# Side-chain replacements in a minibinder against a Flavobacterium RimI-like enzyme

The site on this target, a ribosomal protein S18 acetylase RimI-like enzyme from Flavobacterium, posed a problem of mixed chemistry. Methionines, isoleucines and aromatic rings offered greasy surface to cover, but among them lay tyrosine hydroxyls, lysines and carboxylates, which are costly to bury without a polar partner.

Target sequence: MIVIQNNSDYSFTDVRAIAQEVWPKTYGSILSQAQLDYMMDMMYSIEALQRQANEKQHQFIVAKENDISVGFASYEFDCNRTKKTKIHKIYVLSTQQGKGTGKILLDFIADEAKRQHNTAIFLNVNKYNSAQHFYMKLGFDIIEEEVIDIGSGYVMDDFVMEKEI

Starting binder, a helical design of 67 residues: MTREELLEKAKGASREEKINLIIEFYRDRVDKGVKLEKEDLKALIEIAAEEEDEKLAIFFIIAFARQ

All structures were generated by a model, and the effects on binding were predicted from them, not measured. Each mutant was made from the baseline, meaning the best design up to that point, and compared with it.

1. I61Y replaced an isoleucine in binder helix 4 that lay against target L31 and M39. Computed binding stayed about level, and the baseline was kept. The tyrosine still met target M39 but exchanged L31 for Q35 and Y38, suggesting that there was room for a ring but little to gain from one.

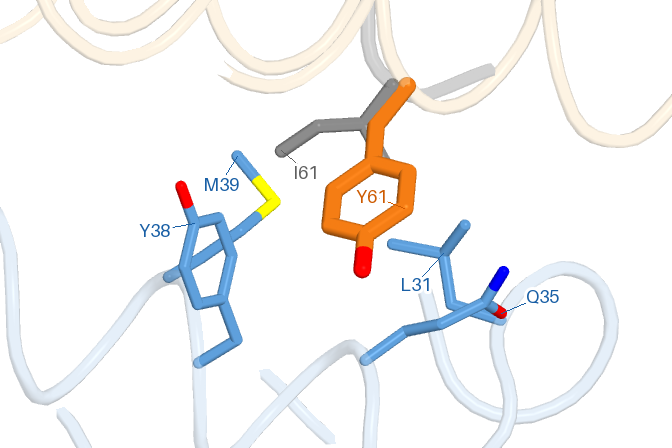
I61Y beside target L31, Q35, Y38 and M39, with the old side chain in gray, the new one in orange and target residues in blue. The close-ups each come from a single predicted structure, whose polar contacts are dashed; only those that persist from model to model count as bonds in the text.

2. E54S+F59W altered two residues in binder helix 4. E54 had rested against target M43, Y44 and Y91, hydrogen bonding to both tyrosines, while F59 had touched target I150 and Y154. Computed binding went down, and the pair was dropped. The mutant could not be placed reliably on the target. Serine may have been too short for the hydrogen bonds, or tryptophan too bulky.

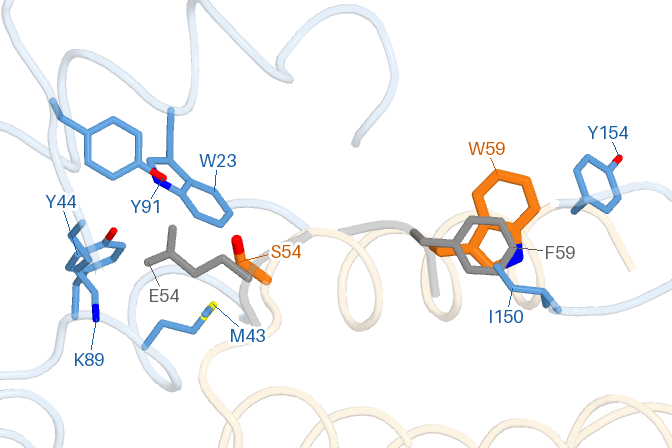
E54S+F59W with target W23, M43, Y44, K89, Y91, I150 and Y154.

3. I45Q+D53V changed a helix 3 isoleucine that leaned on target Y38 and a loop aspartate that only grazed target M156. The pair lowered computed binding and was not retained. No dependable binding geometry emerged. A polar amide may have suited the aromatic ring less well, but its effect could not be separated from that of the loop replacement.

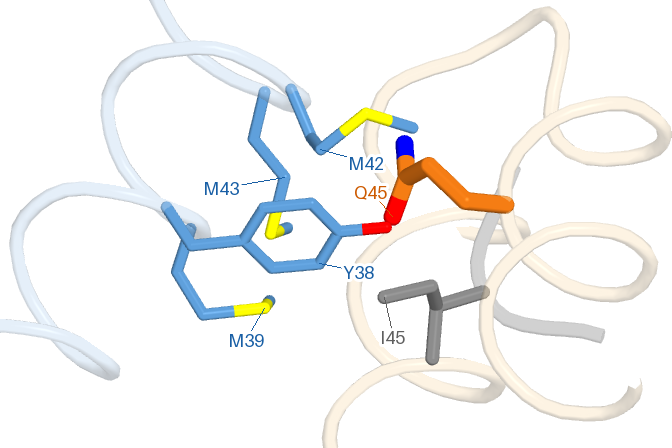
I45Q laid onto the earlier design's pose, near target Y38, M39, M42 and M43.

4. D53E lengthened the same loop aspartate, at the fringe of target M156, while preserving its charge. There was no real change in computed binding, so the baseline stood. The glutamate also just brushed M156, and although binder L56 gained contact with target I150, this brought no apparent benefit.

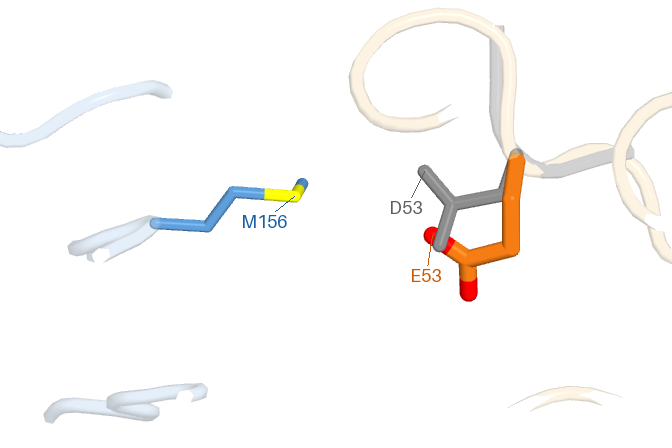
D53E next to target M156.

5. Y26R+E54P replaced a helix 2 tyrosine lying on target I150 and the glutamate bonded to target Y44 and Y91. Computed binding fell, and neither replacement was kept. The modelled complex was too uncertain to assign contacts. Proline could not have supplied the glutamate's hydrogen bonds, though trading a ring for a charge beside I150 might also have been costly.

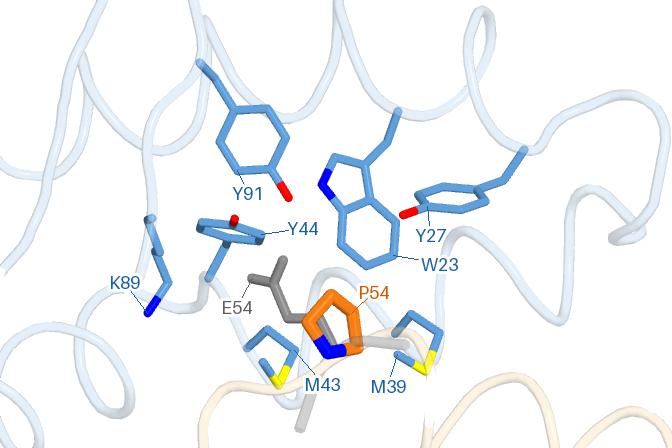
E54P among target W23, Y27, M39, M43, Y44, K89 and Y91.

6. E54K reversed the charge of the binder glutamate that sat against target M43, Y44 and Y91. This alone sent computed binding down, and the baseline remained. The mutant had no trustworthy placement. The likely explanation was that the two tyrosine hydroxyls favored a carboxylate partner, and that nearby target K89 disfavored another positive charge.

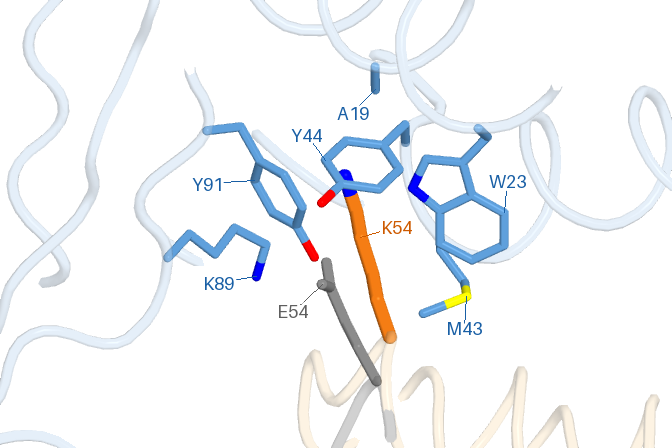
E54K laid onto the earlier design's pose, with target A19, W23, M43, Y44, K89 and Y91.

7. I45V trimmed one carbon from the helix 3 residue touching target Y38. Computed binding was about the same, and isoleucine was retained. The binder adopted a different pose, however, with the valine against target I150 and Y154, so the tie said little about how valine would suit the original spot.

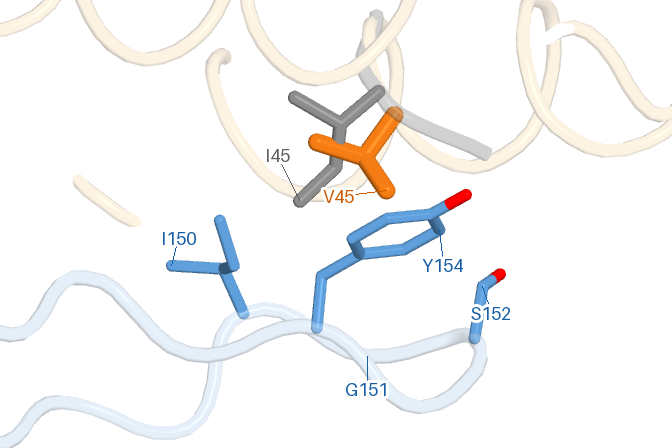
I45V with the old binder laid onto the new pose, near target I150, G151, S152 and Y154.

8. E52H replaced a binder loop glutamate that hydrogen bonded to target Q52, touched H58 and formed a salt bridge with K89. Computed binding held steady, leaving the baseline in place. The histidine lay against target Q52 and K56 with neither polar bond, which suggested that those bonds had brought little net benefit.

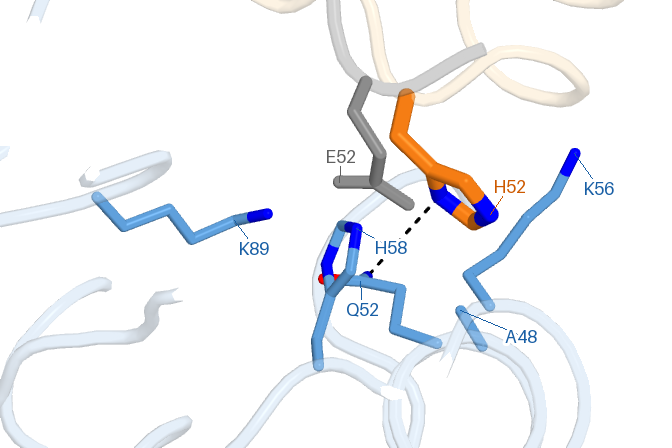
E52H with target A48, Q52, K56, H58 and K89.

9. A49Q+R66P changed a helix 3 alanine that sat on target M43 and a helix 4 arginine with no consistent target contact. A drop in computed binding ruled the pair out. The binder's position was left uncertain, so contacts gave no explanation. Glutamine might have crowded the methionine, or proline might have disturbed the end of the helix.

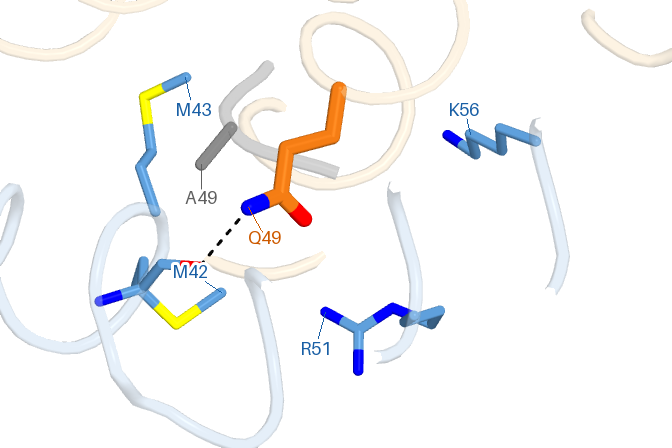
A49Q beside target M42, M43, R51 and K56.

10. R27Q replaced a helix 2 arginine that lay along target D149 and I150 and hydrogen bonded to the D149 backbone. Computed binding went up, and this mutant became the baseline. The glutamine itself had no lasting contact with the target. Elsewhere, binder I45, E52 and K55 picked up target M39, K56 and N124, respectively, while binder E52 lost its salt bridge to target K89 and binder F59 left target Y154. Releasing the arginine may have let the binder settle more favorably.

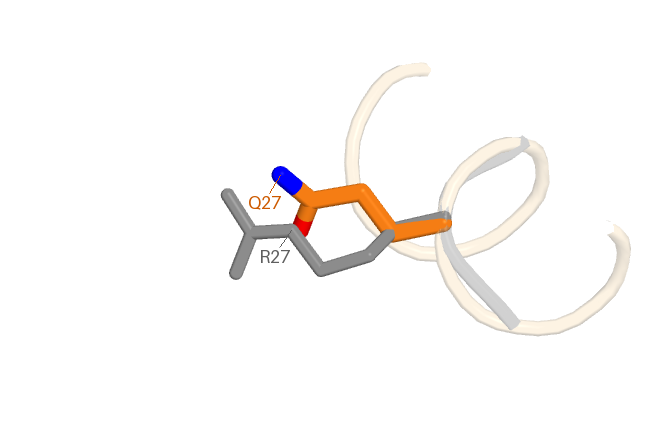
R27Q with the old binder laid onto the new pose and no target residue close enough to draw.

11. E54D shortened the glutamate that, in the new baseline, touched target W23, M43 and Y44, hydrogen bonded to Y44 and Y91, and paired with K89. Computed binding declined, so glutamate stayed. Aspartate preserved both hydrogen bonds but lost the salt bridge. The contacts gained in mutant 10 also disappeared, while binder helix 2 made new ones with target E146, I148 and I150. Reach therefore seemed to matter as well as charge.

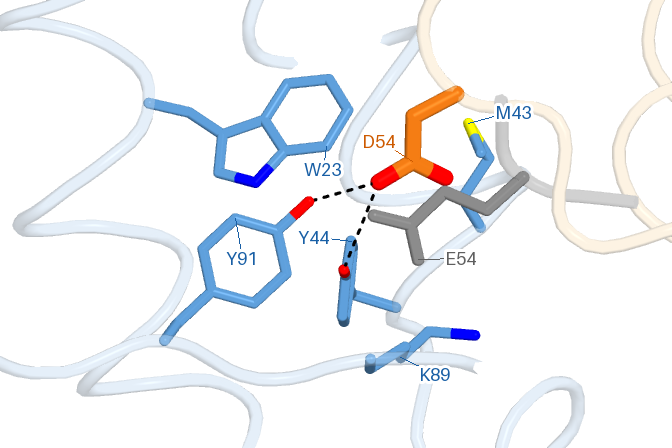
E54D among target W23, M43, Y44, K89 and Y91.

12. E52G removed the loop side chain that hydrogen bonded to target Q52 and lay against K56 and H58. Computed binding rose sharply, and the replacement joined R27Q in the baseline. The glycine only skimmed target Q52, H58 and H88, but binder R15 gained a salt bridge to target E76 and binder A63 met target I150. Since histidine had made no difference earlier, reduced bulk or greater backbone freedom was a likelier cause than loss of charge alone.

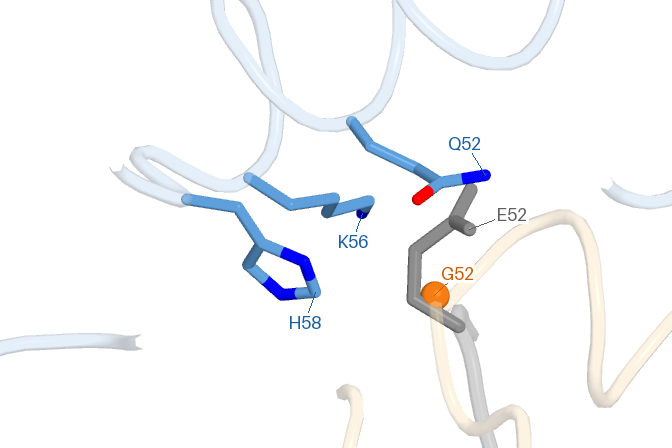
E52G near target Q52, K56 and H58.

13. I23L+E46R changed a helix 2 isoleucine, by then without a regular target contact, and a helix 3 glutamate resting on target M42. Together they raised computed binding, and both were carried forward. The leucine made glancing contact with target I148, and the arginine remained on M42. These contacts did not explain the gain, and neither replacement was tested alone.

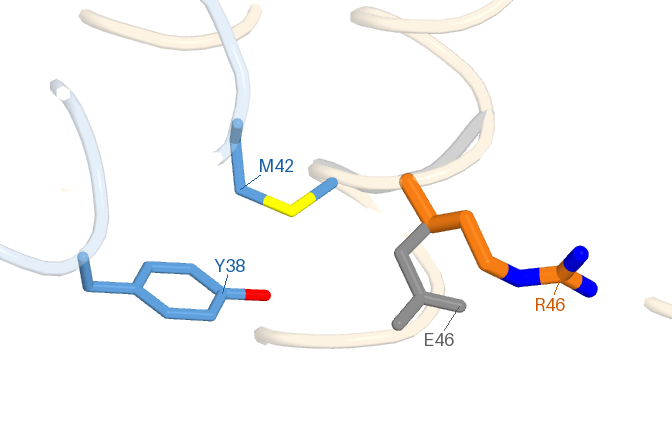
E46R beside target Y38 and M42.

14. R15T+E54F replaced two charged binder residues. R15, in helix 2, had paired with target E76 and hydrogen bonded to N80, while E54 had bonded to target Y44, Y91 and K89. Computed binding went down steeply, and the mutant was discarded. No reliable pose was found. Both salt bridges were necessarily forfeited, a plausible cause, though the share of each replacement was unknown.

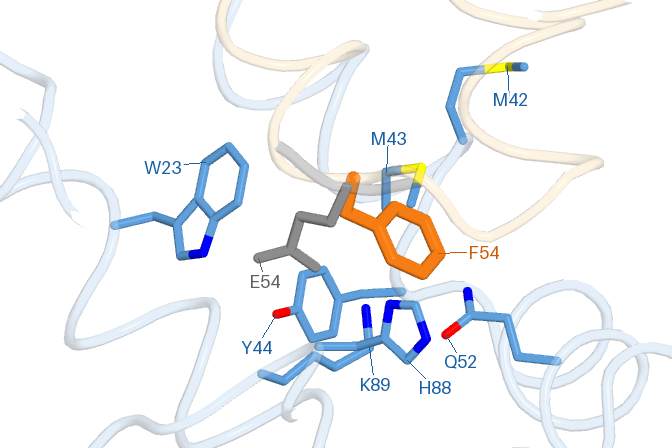
E54F laid onto the earlier design's pose, with target W23, M42, M43, Y44, Q52, H88 and K89.

15. E51K+I61F altered a helix 3 glutamate paired with target K56 and the helix 4 isoleucine against target L31, Q35 and M39. The result was a large fall in computed binding, and the baseline was kept. The lysine lost the salt bridge and scarcely reached target K56 and H58, whereas the phenylalanine kept the old contacts and added target Y38. Among other shifts, binder R15 lost target E76 and N80, and binder I45 lost Y38. Tyrosine had been tolerated at position 61, making the charge reversal the likelier, though unproven, cause.

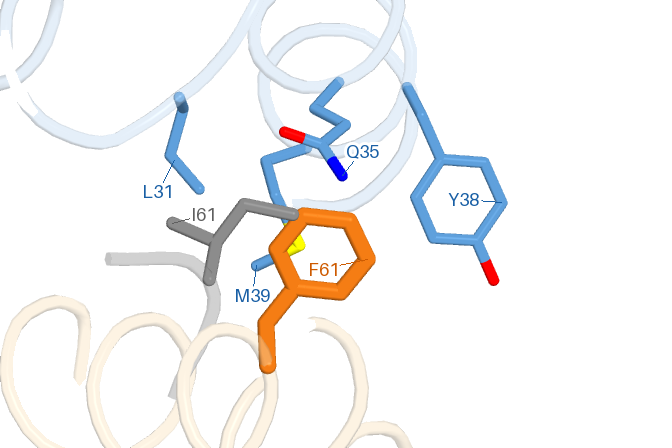
I61F with target L31, Q35, Y38 and M39.

16. E54L put a hydrocarbon side chain in place of the glutamate that nestled against target W23, M43 and Y44 and bonded to Y44, Y91 and K89. Computed binding dropped far below that of the baseline, which was retained. The complex could not be modelled with confidence. Leucine might have suited the greasy walls of the pocket, but probably left the hydroxyls and the lysine without a partner.

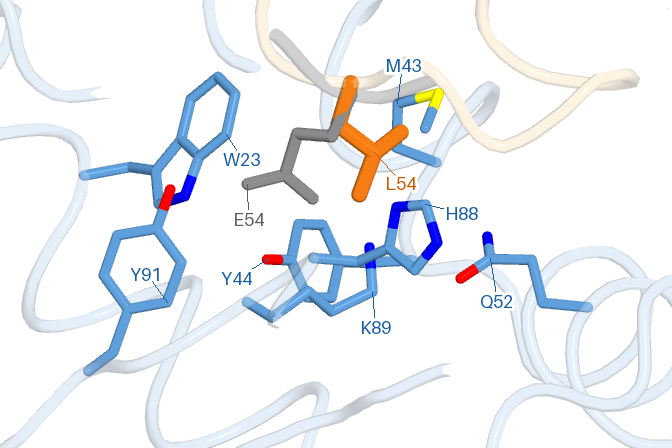
E54L laid onto the earlier design's pose, with target W23, M43, Y44, Q52, H88, K89 and Y91.

The best design overall was mutant 13, carrying I23L+R27Q+E46R+E52G. Its computed binding was far above that of the starting binder, and its interface was predicted with confidence.

Final sequence: MTREELLEKAKGASREEKINLILEFYQDRVDKGVKLEKEDLKALIRIAAEEGDEKLAIFFIIAFARQ

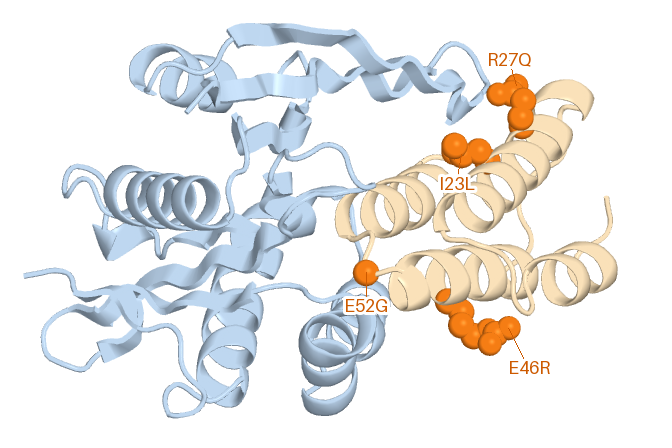
The whole final complex, with the target in pale blue, the binder in pale orange and the side chains that differ from the start as orange spheres.

The predictions most clearly favored glutamate at binder position 54, where it reached target Y44, Y91 and K89 together. Aspartate, lysine and leucine each lowered computed binding, as did every pair that replaced it. Helix 4 supplied much of the surrounding nonpolar contact: I58 on target W23 and Y27, F59 on target I148, I150 and M156, I61 on target L31 and M39, and I62 on target Y27 and I30. Binder I45 covered target Y38, M39 and M42, and binder Y26 and A63 met target I150. Complementary charges completed the modelled interface, with binder R15 facing target E76, binder E51 facing target K56, and binder K55 facing target E146 and D158, although none of these was tested alone.

The predictions also preferred glycine at loop position 52 and glutamine over arginine at 27, even though both gave up direct bonds, and they favored L23 with R46 as a pair. They argued against shortening, neutralizing or reversing the acid at 54 and, less certainly, against breaking the charge pairs at binder positions 15 and 51.